# Reading an interface: designing a binder for a Ryr domain protein

A single tryptophan stands out on the surface explored here, set among small alanines on one helix of the target. Large aromatic side chains like this give a binder something broad and nonpolar to cover, so it is a natural place to begin reading the site. The target is a ryanodine receptor Ryr domain-containing protein from Alphaproteobacteria, and the sequence shown may be one domain of it. The binder is a small helical protein of 93 residues. Nothing here has been tested at the bench: the structures and the effects on binding all come from a model.

Target sequence: MNSDSFQESLNSIARTVHEAVRAWSTAHGQSDIPNWDDAPEWMRASTYESVVRVIENAGMSGRELHQFWVEEKMRDGWQYGPTKSSEARAHPLMIPFDELPVTERLKDDLVVAIVRALTRQEGDILEPVFRPETIND

Starting binder sequence: SRDRDRDRDRERRRALKKALEVAEALLEALKNDDPEAREEAKAKAKEFKEASKNLPEFDPLYELLQILINAPANSGLDKVAEVLSKALKKKLQ

Predicted starting complex, target first:
Amino acid sequence: MNSDSFQESLNSIARTVHEAVRAWSTAHGQSDIPNWDDAPEWMRASTYESVVRVIENAGMSGRELHQFWVEEKMRDGWQYGPTKSSEARAHPLMIPFDELPVTERLKDDLVVAIVRALTRQEGDILEPVFRPETIND
Amino acid sequence: SRDRDRDRDRERRRALKKALEVAEALLEALKNDDPEAREEAKAKAKEFKEASKNLPEFDPLYELLQILINAPANSGLDKVAEVLSKALKKKLQ
Repeated sequence: MNSDSFQESLNSIARTVHEAVRAWSTAHGQSDIPNWDDAPEWMRASTYESVVRVIENAGMSGRELHQFWVEEKMRDGWQYGPTKSSEARAHPLMIPFDELPVTERLKDDLVVAIVRALTRQEGDILEPVFRPETIND
Repeated sequence: SRDRDRDRDRERRRALKKALEVAEALLEALKNDDPEAREEAKAKAKEFKEASKNLPEFDPLYELLQILINAPANSGLDKVAEVLSKALKKKLQ
């Protein structure tokens, strides 16, 4: 097993997650999401982050994934705003998970389900990286 | 132990092929809102579960397929089934 195999597996999972989210979002009225190959680097990085968080936290739920996303946005200076604005660092989905539209809650659940489904078959490649032995001080 | 690894690899590939069959049947069922195709997808999911009964690493994939099987028509999940089908085909290459 080498780093190229690990990165190839991670890339394949991230691409699958992105395209599934794109398909879901498009079906629910959001049609301006680029495909994986055309996506800007920050968008691909966001997908990688989500995948890694789910891998690192085997019991993670869509609720917890949303909570991590909100915390990261807050750390980056974002706050709730009714209209998404990068200039104002405002995002309408920076609200509690239970207040999200059902389609957004299902999107987070779908991300977790896809990552979990695909990473369990890649255990020989991915598990040693994301499930280290107990760390001592 | 190498013979067990080779046998387990063949068992995993067989299970993946069954999962792909479920995803393909789901694509048809959800795209056309077709009750007969949905029953076929359920039957193929049972075959997948049997093929993967000794492979607990496939339990999450089975759960994902069950989410898709129970999806309402016109939910957009037919396109998710298509994406999943492509991912499974790549794993079988």

The tryptophan is the target's Trp24. Its helix also offers Thr16, Glu19, Ala20 and Ala23. A second target stretch runs from Leu106 to Arg120, largely nonpolar but with arginines at 116 and 120, and Gln121 and Glu122 follow it.

The binder meets this surface with two helices. On helix 3, Glu57 packs against Arg120, Phe58 against Gln121, Pro60 against Arg116, Leu61 against Ala117 and Leu64 against Ile114. On helix 4, Leu77 covers Trp24, Val83 sits against Thr16 and Glu19, and Lys91 forms a salt bridge with Glu122.

Each variant below is built from the best design so far and compared with it. Before reading on, try to guess each result from the chemistry.

## P56E

Incorporating P56E is predicted to leave affinity about the same, so the change is not carried forward. Pro56, on binder helix 3, has no steady target contact. Glu56 only grazes the target's Arg120, and such a light touch may be too little to matter, despite the opposite charges. Binder Pro60 also gains packing on Ala117, and Lys91 on Gln121.

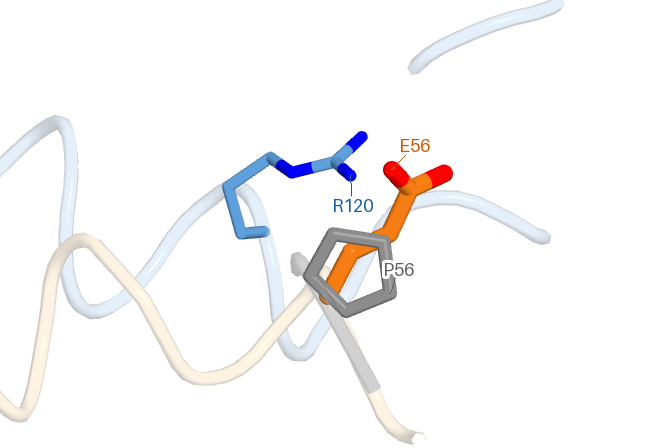
Close-up of P56E near the target's Arg120, with the old side chain gray, the new one orange and the target's residues blue. Dashes in these pictures mark polar contacts in a single prediction; the discussion ignores those that don't recur across predictions.

## V83Q

V83Q renders the binder less sticky toward the target, the model predicts, and the change is dropped. Val83 on helix 4 packs on the target's Thr16 and Glu19. The model cannot place Gln83 reliably, so its new contacts are unknown. Glutamine is larger and more polar than valine, which may suit this spot poorly.

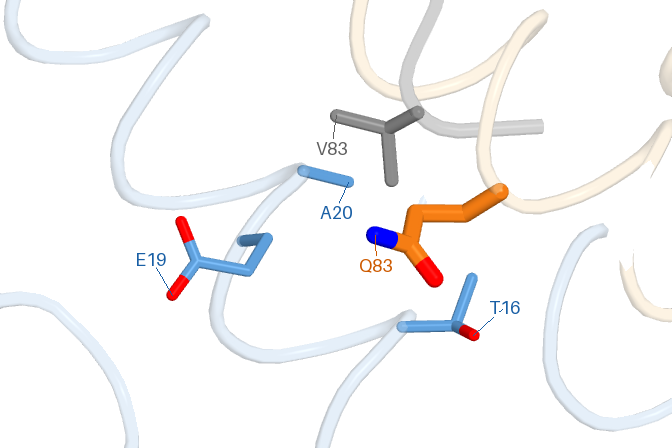
Close-up of V83Q beside the target's Thr16, Glu19 and Ala20.

## E57P, L77A and V83K

With E57P, L77A and V83K together, the binder is predicted to associate far less readily than the best design so far, which stays in place. The old side chains packed on the target's Arg120, Trp24, and Thr16 with Glu19, respectively. The variant has no reliable pose. One plausible factor is that alanine is too small to cover Trp24 as leucine does, but the three changes cannot be separated.

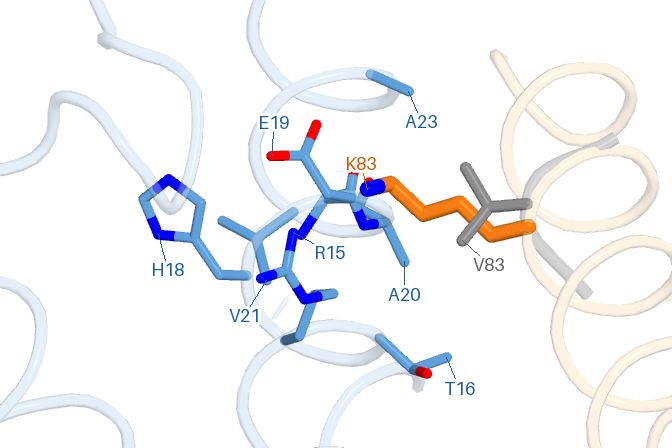
Close-up of V83K, laid onto the earlier design's pose, near the target's Thr16, Glu19 and Ala20.

## F58L

By the model's reckoning, the F58L variant is a weaker binder than the best design so far, and it is set aside. Phe58, on helix 3, packs on the target's Gln121. Leucine stays nonpolar but lacks the aromatic ring, so the lost flat surface may be what counts. The position of Leu58 is uncertain.

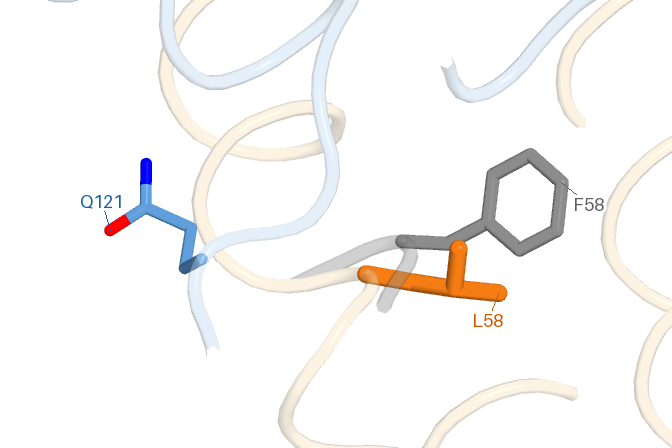
Close-up of F58L beside the target's Gln121.

## E57Q, L61Y and K79E

Carrying E57Q, L61Y and K79E, the binder is expected to bind worse, and none of the three is kept. Glu57 packs on the target's Arg120 and Leu61 on Ala117, while Lys79 on helix 4 lightly touches Ala23. Tyrosine is bulkier than leucine and may crowd the surface around Ala117. With no dependable pose, the share of each change stays unknown.

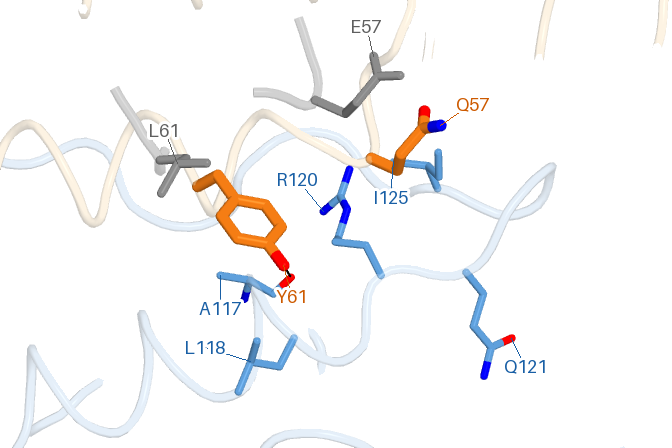
Close-up of E57Q and L61Y near the target's Ala117, Arg120 and Gln121.

## V83I

The binder with V83I underperforms the best design so far in the model's prediction, so Val83 remains. Isoleucine is as nonpolar as valine, so polarity cannot explain this result. It is slightly larger, and the space beside the target's Thr16 and Glu19 may be tight. Without a trustworthy pose, that remains a guess.

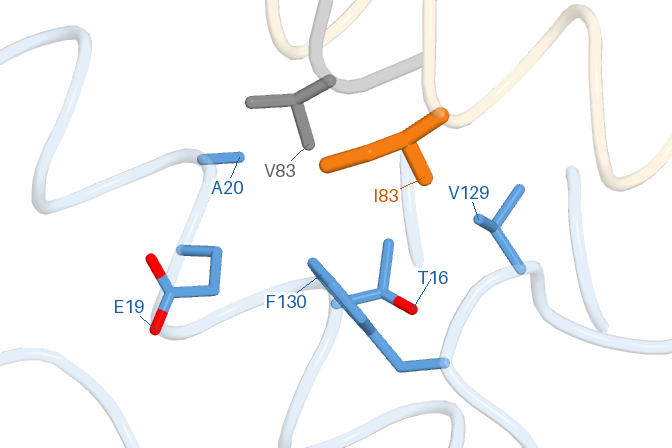
Close-up of V83I near the target's Thr16, Glu19 and Ala20.

## V80D

Incorporating V80D is predicted to reduce affinity greatly, and the change is rejected. Val80, on helix 4, makes light contact with the target's Ala20 and Leu110. Aspartate puts a negative charge among these nonpolar side chains, a likely penalty, though no confident placement shows where it goes.

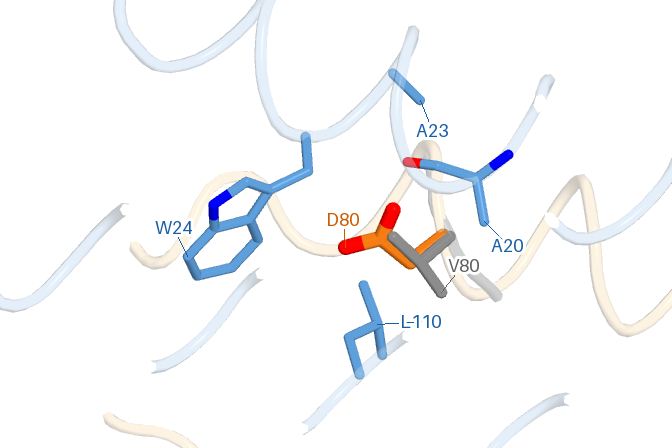
Close-up of V80D, laid onto the earlier design's pose, near the target's Ala20, Trp24 and Leu110.

## F58S, G76I and K91R

Together, F58S, G76I and K91R render the binder far less sticky toward the target, according to the model, and all three are discarded. Phe58 packs on the target's Gln121, Gly76 in the loop brushes Ala27, and Lys91 pairs with Glu122. Arginine keeps the positive charge of lysine, whereas serine gives up the bulk and aromaticity of Phe58, which may contribute. The pose is unreliable and the blame cannot be divided.

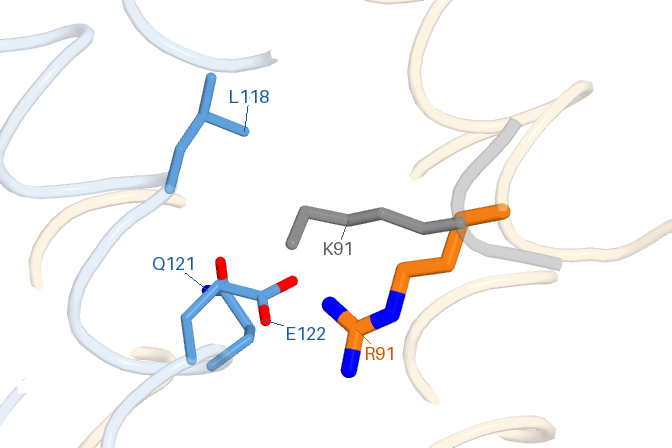
Close-up of K91R, laid onto the earlier design's pose, near the target's Leu118, Gln121 and Glu122.

## E57R, P60E and L77Y

A binder with E57R, P60E and L77Y is predicted to associate less readily than the best design so far, which is retained. Glu57 and Pro60 pack on the target's Arg120 and Arg116, and Leu77 covers Trp24. Arg57 would bring positive charge toward Arg120, a possible source of repulsion. The new contacts are not resolved, nor is the effect of any one change.

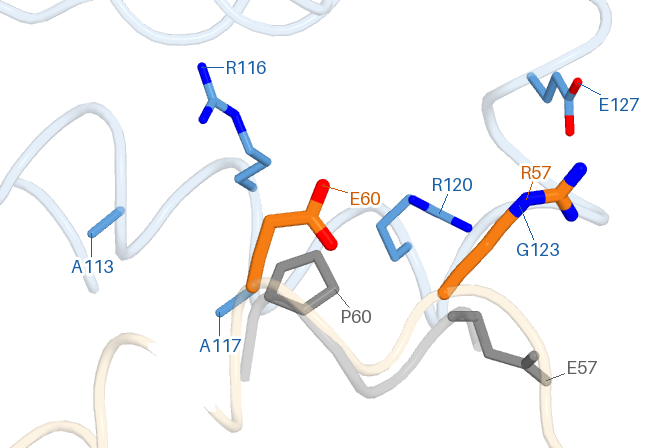
Close-up of P60E and E57R, laid onto the earlier design's pose, near the target's Arg116, Ala117 and Arg120.

## V80A

By the model's reckoning, the V80A variant is a far weaker binder than the best design so far, and valine stays at 80. Alanine is nonpolar too, but smaller, so it probably fills less of the space near the target's Ala20 and Leu110. Light contacts in a model can evidently matter more than they look.

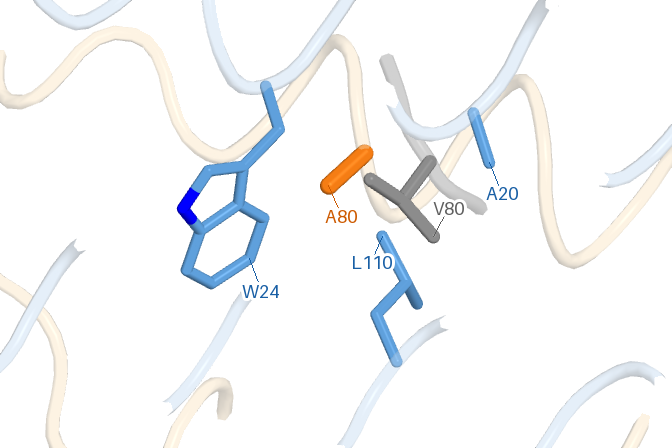
Close-up of V80A near the target's Ala20, Trp24 and Leu110.

## E57Q, L61M and S75Q

Carrying E57Q, L61M and S75Q, the binder is predicted to bind worse, and the trio is dropped. Glu57 packs on the target's Arg120, Leu61 on Ala117, and loop residue Ser75 brushes Ala27 and His28. Gln57 loses the negative charge facing Arg120, which may cost something here, but no single change can be held responsible and the new pose is unclear.

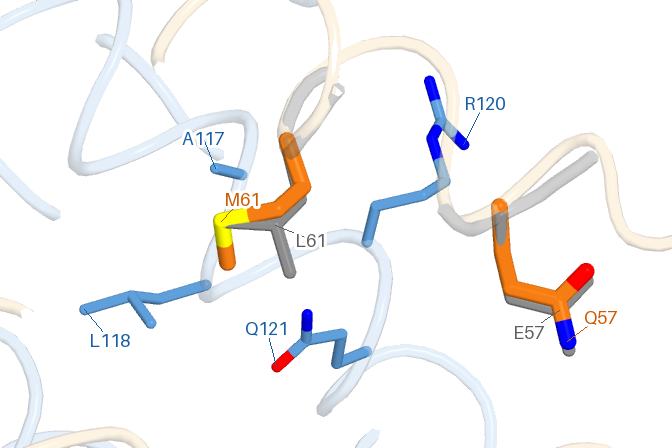
Close-up of E57Q and L61M near the target's Ala117, Arg120 and Gln121.

## S85A

The binder with S85A outbinds the best design so far, the model predicts, and it becomes the new best. Residue 85 lies on helix 4 but has no steady target contact as either serine or alanine. The contacts therefore do not explain the gain. Ala85 is carried into every variant that follows.

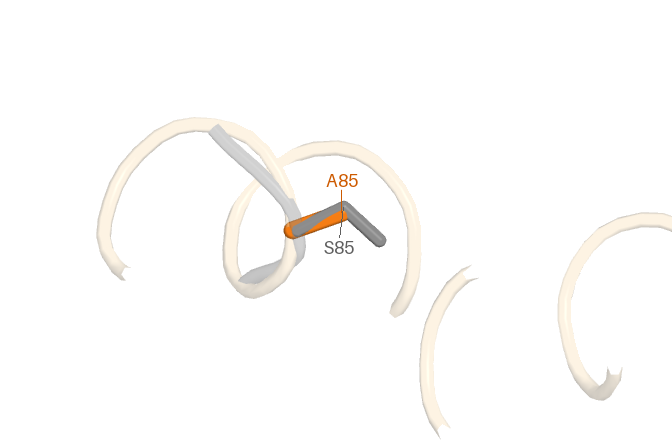
Close-up of S85A, with no target residue close enough to be drawn.

## F58Q, K79R and V80L

Incorporating F58Q, K79R and V80L is predicted to reduce affinity greatly, so the S85A design stands. In that design Phe58 packs on the target's Gln121, Lys79 grazes Ala23 and Val80 packs on Leu110. Gln58 swaps an aromatic side chain for a polar one, a plausible loss. The pose is not dependable, and the changes came as a group.

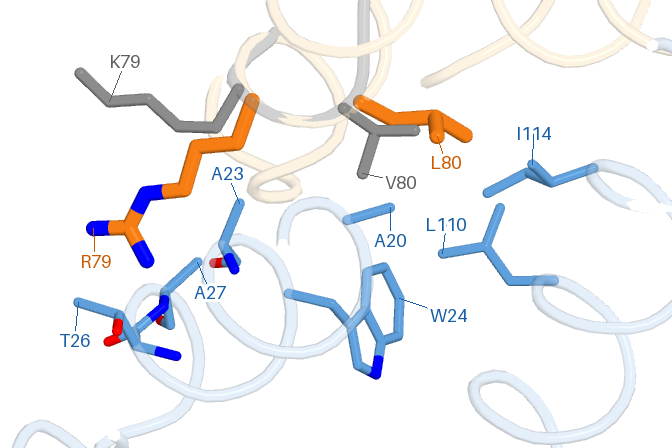
Close-up of V80L and K79R, laid onto the earlier design's pose, near the target's Ala23, Trp24 and Leu110.

## E57G, V80A and L84I

With E57G, V80A and L84I, the binder is far less sticky toward the target by the model's estimate, and the group is refused. Glu57 packs on the target's Arg120, and its backbone hydrogen-bonds to Gln121. Val80 packs on Leu110, and Leu84 lightly touches Leu118. The smaller Ala80 probably leaves space unfilled, as it may when tried alone, but the other two changes could add to the loss.

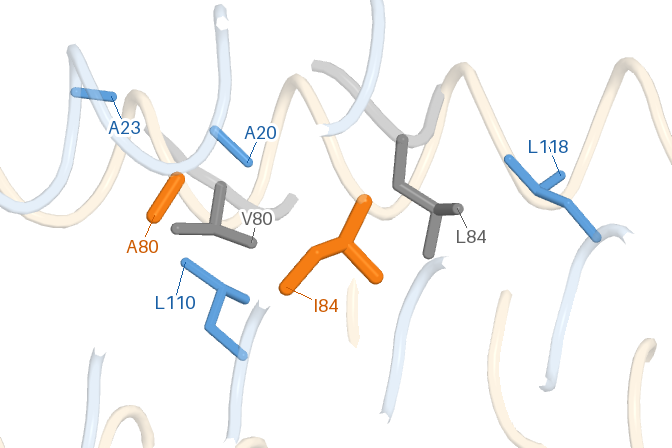
Close-up of V80A and L84I near the target's Ala20, Leu110 and Leu118.

## V83F, A87H and K91I

The variant with V83F, A87H and K91I is predicted to associate far less readily with the target, and the best design so far is unchanged. Val83 packs on the target's Thr16, Glu19 and Ala20, Ala87 packs on Thr16, and Lys91 pairs with Glu122. Isoleucine has no charge and cannot form that salt bridge. Phe83 and His87 are also much bulkier than what they replace, so the cause stays shared.

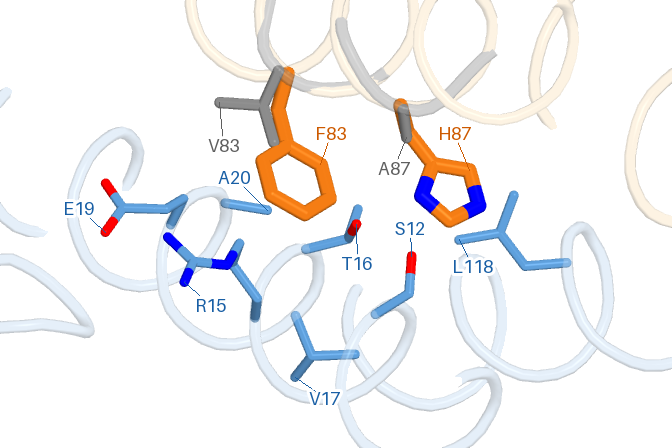
Close-up of V83F and A87H, laid onto the earlier design's pose, near the target's Thr16, Glu19 and Ala20.

## V83T

By the model's reckoning, the V83T variant is a weaker binder than the best design so far, and it is not adopted. Thr83 keeps its packing on the target's Thr16 but loses Glu19 and Ala20, and the whole pose shifts. Binder Leu77 gains Ala20 and Val80 gains Thr16. In exchange, the Glu57 backbone hydrogen bond to Gln121 disappears, along with Phe58's packing on Gln121 and Pro60's on Arg120. Threonine is close to valine in size but more polar, which may weaken its hold here.

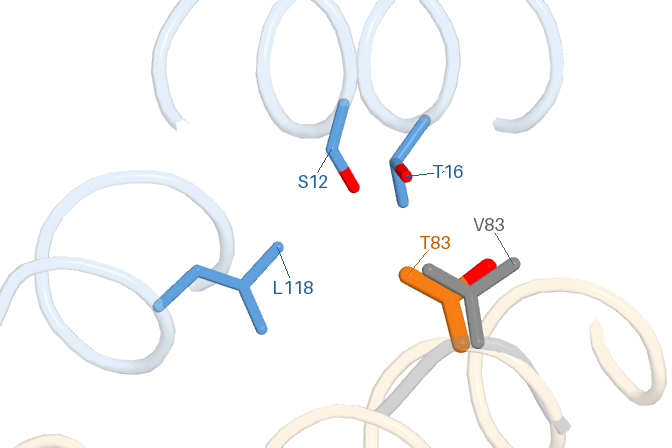
Close-up of V83T, with the old binder laid onto the new pose, near the target's Ser12, Thr16 and Leu118.

## R12Y, E57Q and K90E

Carrying R12Y, E57Q and K90E, the binder is predicted to bind far better than the best design so far, and all three changes are carried forward. Arg12, on helix 1, had no steady target contact. Tyr12 packs on the target's Arg120, and its side chain hydrogen-bonds to the backbone of Ala117. Gln57 gives up Glu57's contacts with Arg120 and Gln121, but its side chain hydrogen-bonds to the backbone of Arg116. Lys90 sat near the like-charged Arg15, whereas Glu90 lightly touches Ser12.

The pose shifts too. Phe58 moves from Gln121 to Ala117, and Pro60 leaves Arg116 and Arg120 for Val112 and Ala113. The new hydrogen bonds and the relief of like charges may all help, but nothing isolates any one of them.

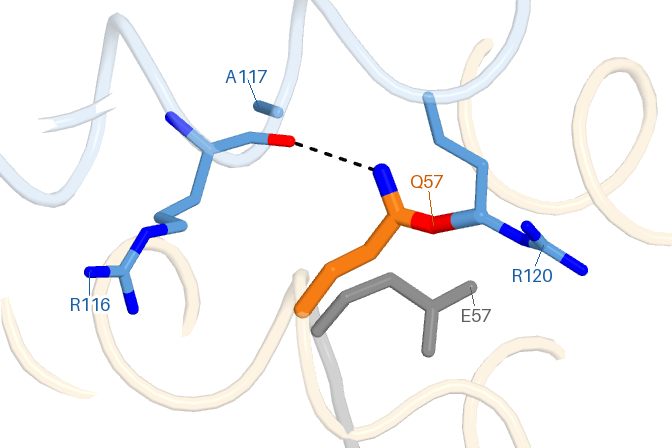
Close-up of E57Q, with the old binder laid onto the new pose, near the target's Arg116, Ala117 and Arg120.

## D9E, S75T and V83T

The binder with D9E, S75T and V83T roughly matches the best design so far in predicted binding, so these changes are not kept. Glu9 on helix 1 gains a salt bridge with the target's Arg120 that Asp9 lacked. Thr75 still grazes Ala27, and Thr83 packs on Glu19 and Ala20 just as Val83 does. The contacts do not show why the added salt bridge brings no net gain.

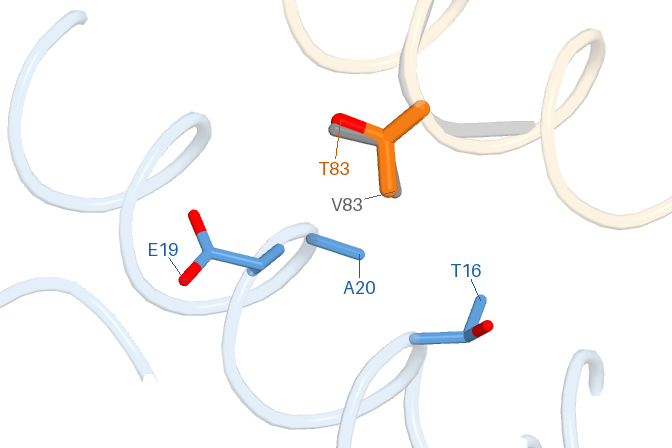
Close-up of V83T near the target's Thr16, Glu19 and Ala20.

## The best design overall

The best design is the starting binder plus S85A, R12Y, E57Q and K90E. It is predicted to bind far better than the start, and the model is confident in its interface.

Final binder sequence: SRDRDRDRDREYRRALKKALEVAEALLEALKNDDPEAREEAKAKAKEFKEASKNLPQFDPLYELLQILINAPANSGLDKVAEVLAKALKEKLQ

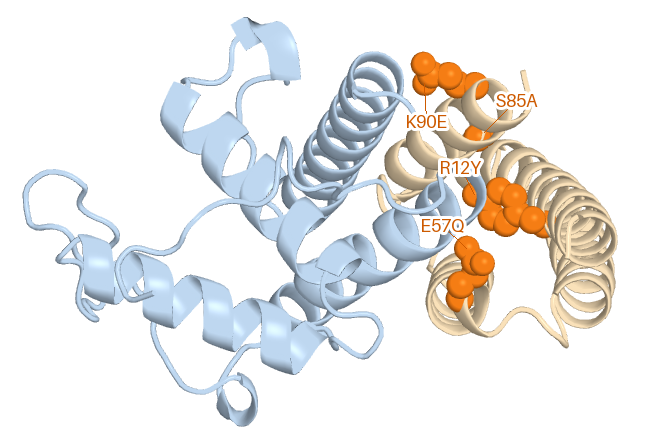
The whole final complex, with the target pale blue, the binder pale orange and the side chains that differ from the start shown as orange spheres.

## What this target wants from a binder

The predictions favor a nonpolar core on helix 4. Leu77 and Val80 cover the target's Trp24, with Ala27 and Ala23 beside it. Position 80 gives the clearest lesson: alanine and aspartate each do far worse alone, so keep valine's bulk and avoid charge. Leucine there fails only in company, so a larger side chain is not ruled out. Leu77 has been replaced only within losing groups, which makes keeping it sensible but not proven.

Position 83, against Glu19 and Ala20, favors compact valine. Glutamine and isoleucine each do worse alone. Threonine also does worse in the earlier pose, yet appears tolerable in the final one, where it arrived with other changes.

On helix 3, Phe58 should stay aromatic, since even leucine is predicted to weaken binding. Leu61, Leu64 and Ile67 offer nonpolar side chains to Ala117, Ala113, Leu110 and Leu106. Of these, only Leu61 has been varied, always in losing groups.

Around the second target stretch, side chains that hydrogen-bond to exposed backbone look useful: Tyr12 to Ala117, Gln57 to Arg116 and Lys91 to Leu118. The evidence is shared, however. Gln57 appears in losing groups as well as the winning one, so its value may depend on the pose or its partners. Near Arg15 and Arg120, extra positive charge is best avoided, though that too rests on grouped changes. Finally, S85A is a reminder that a predicted gain can come from a residue that never touches the target.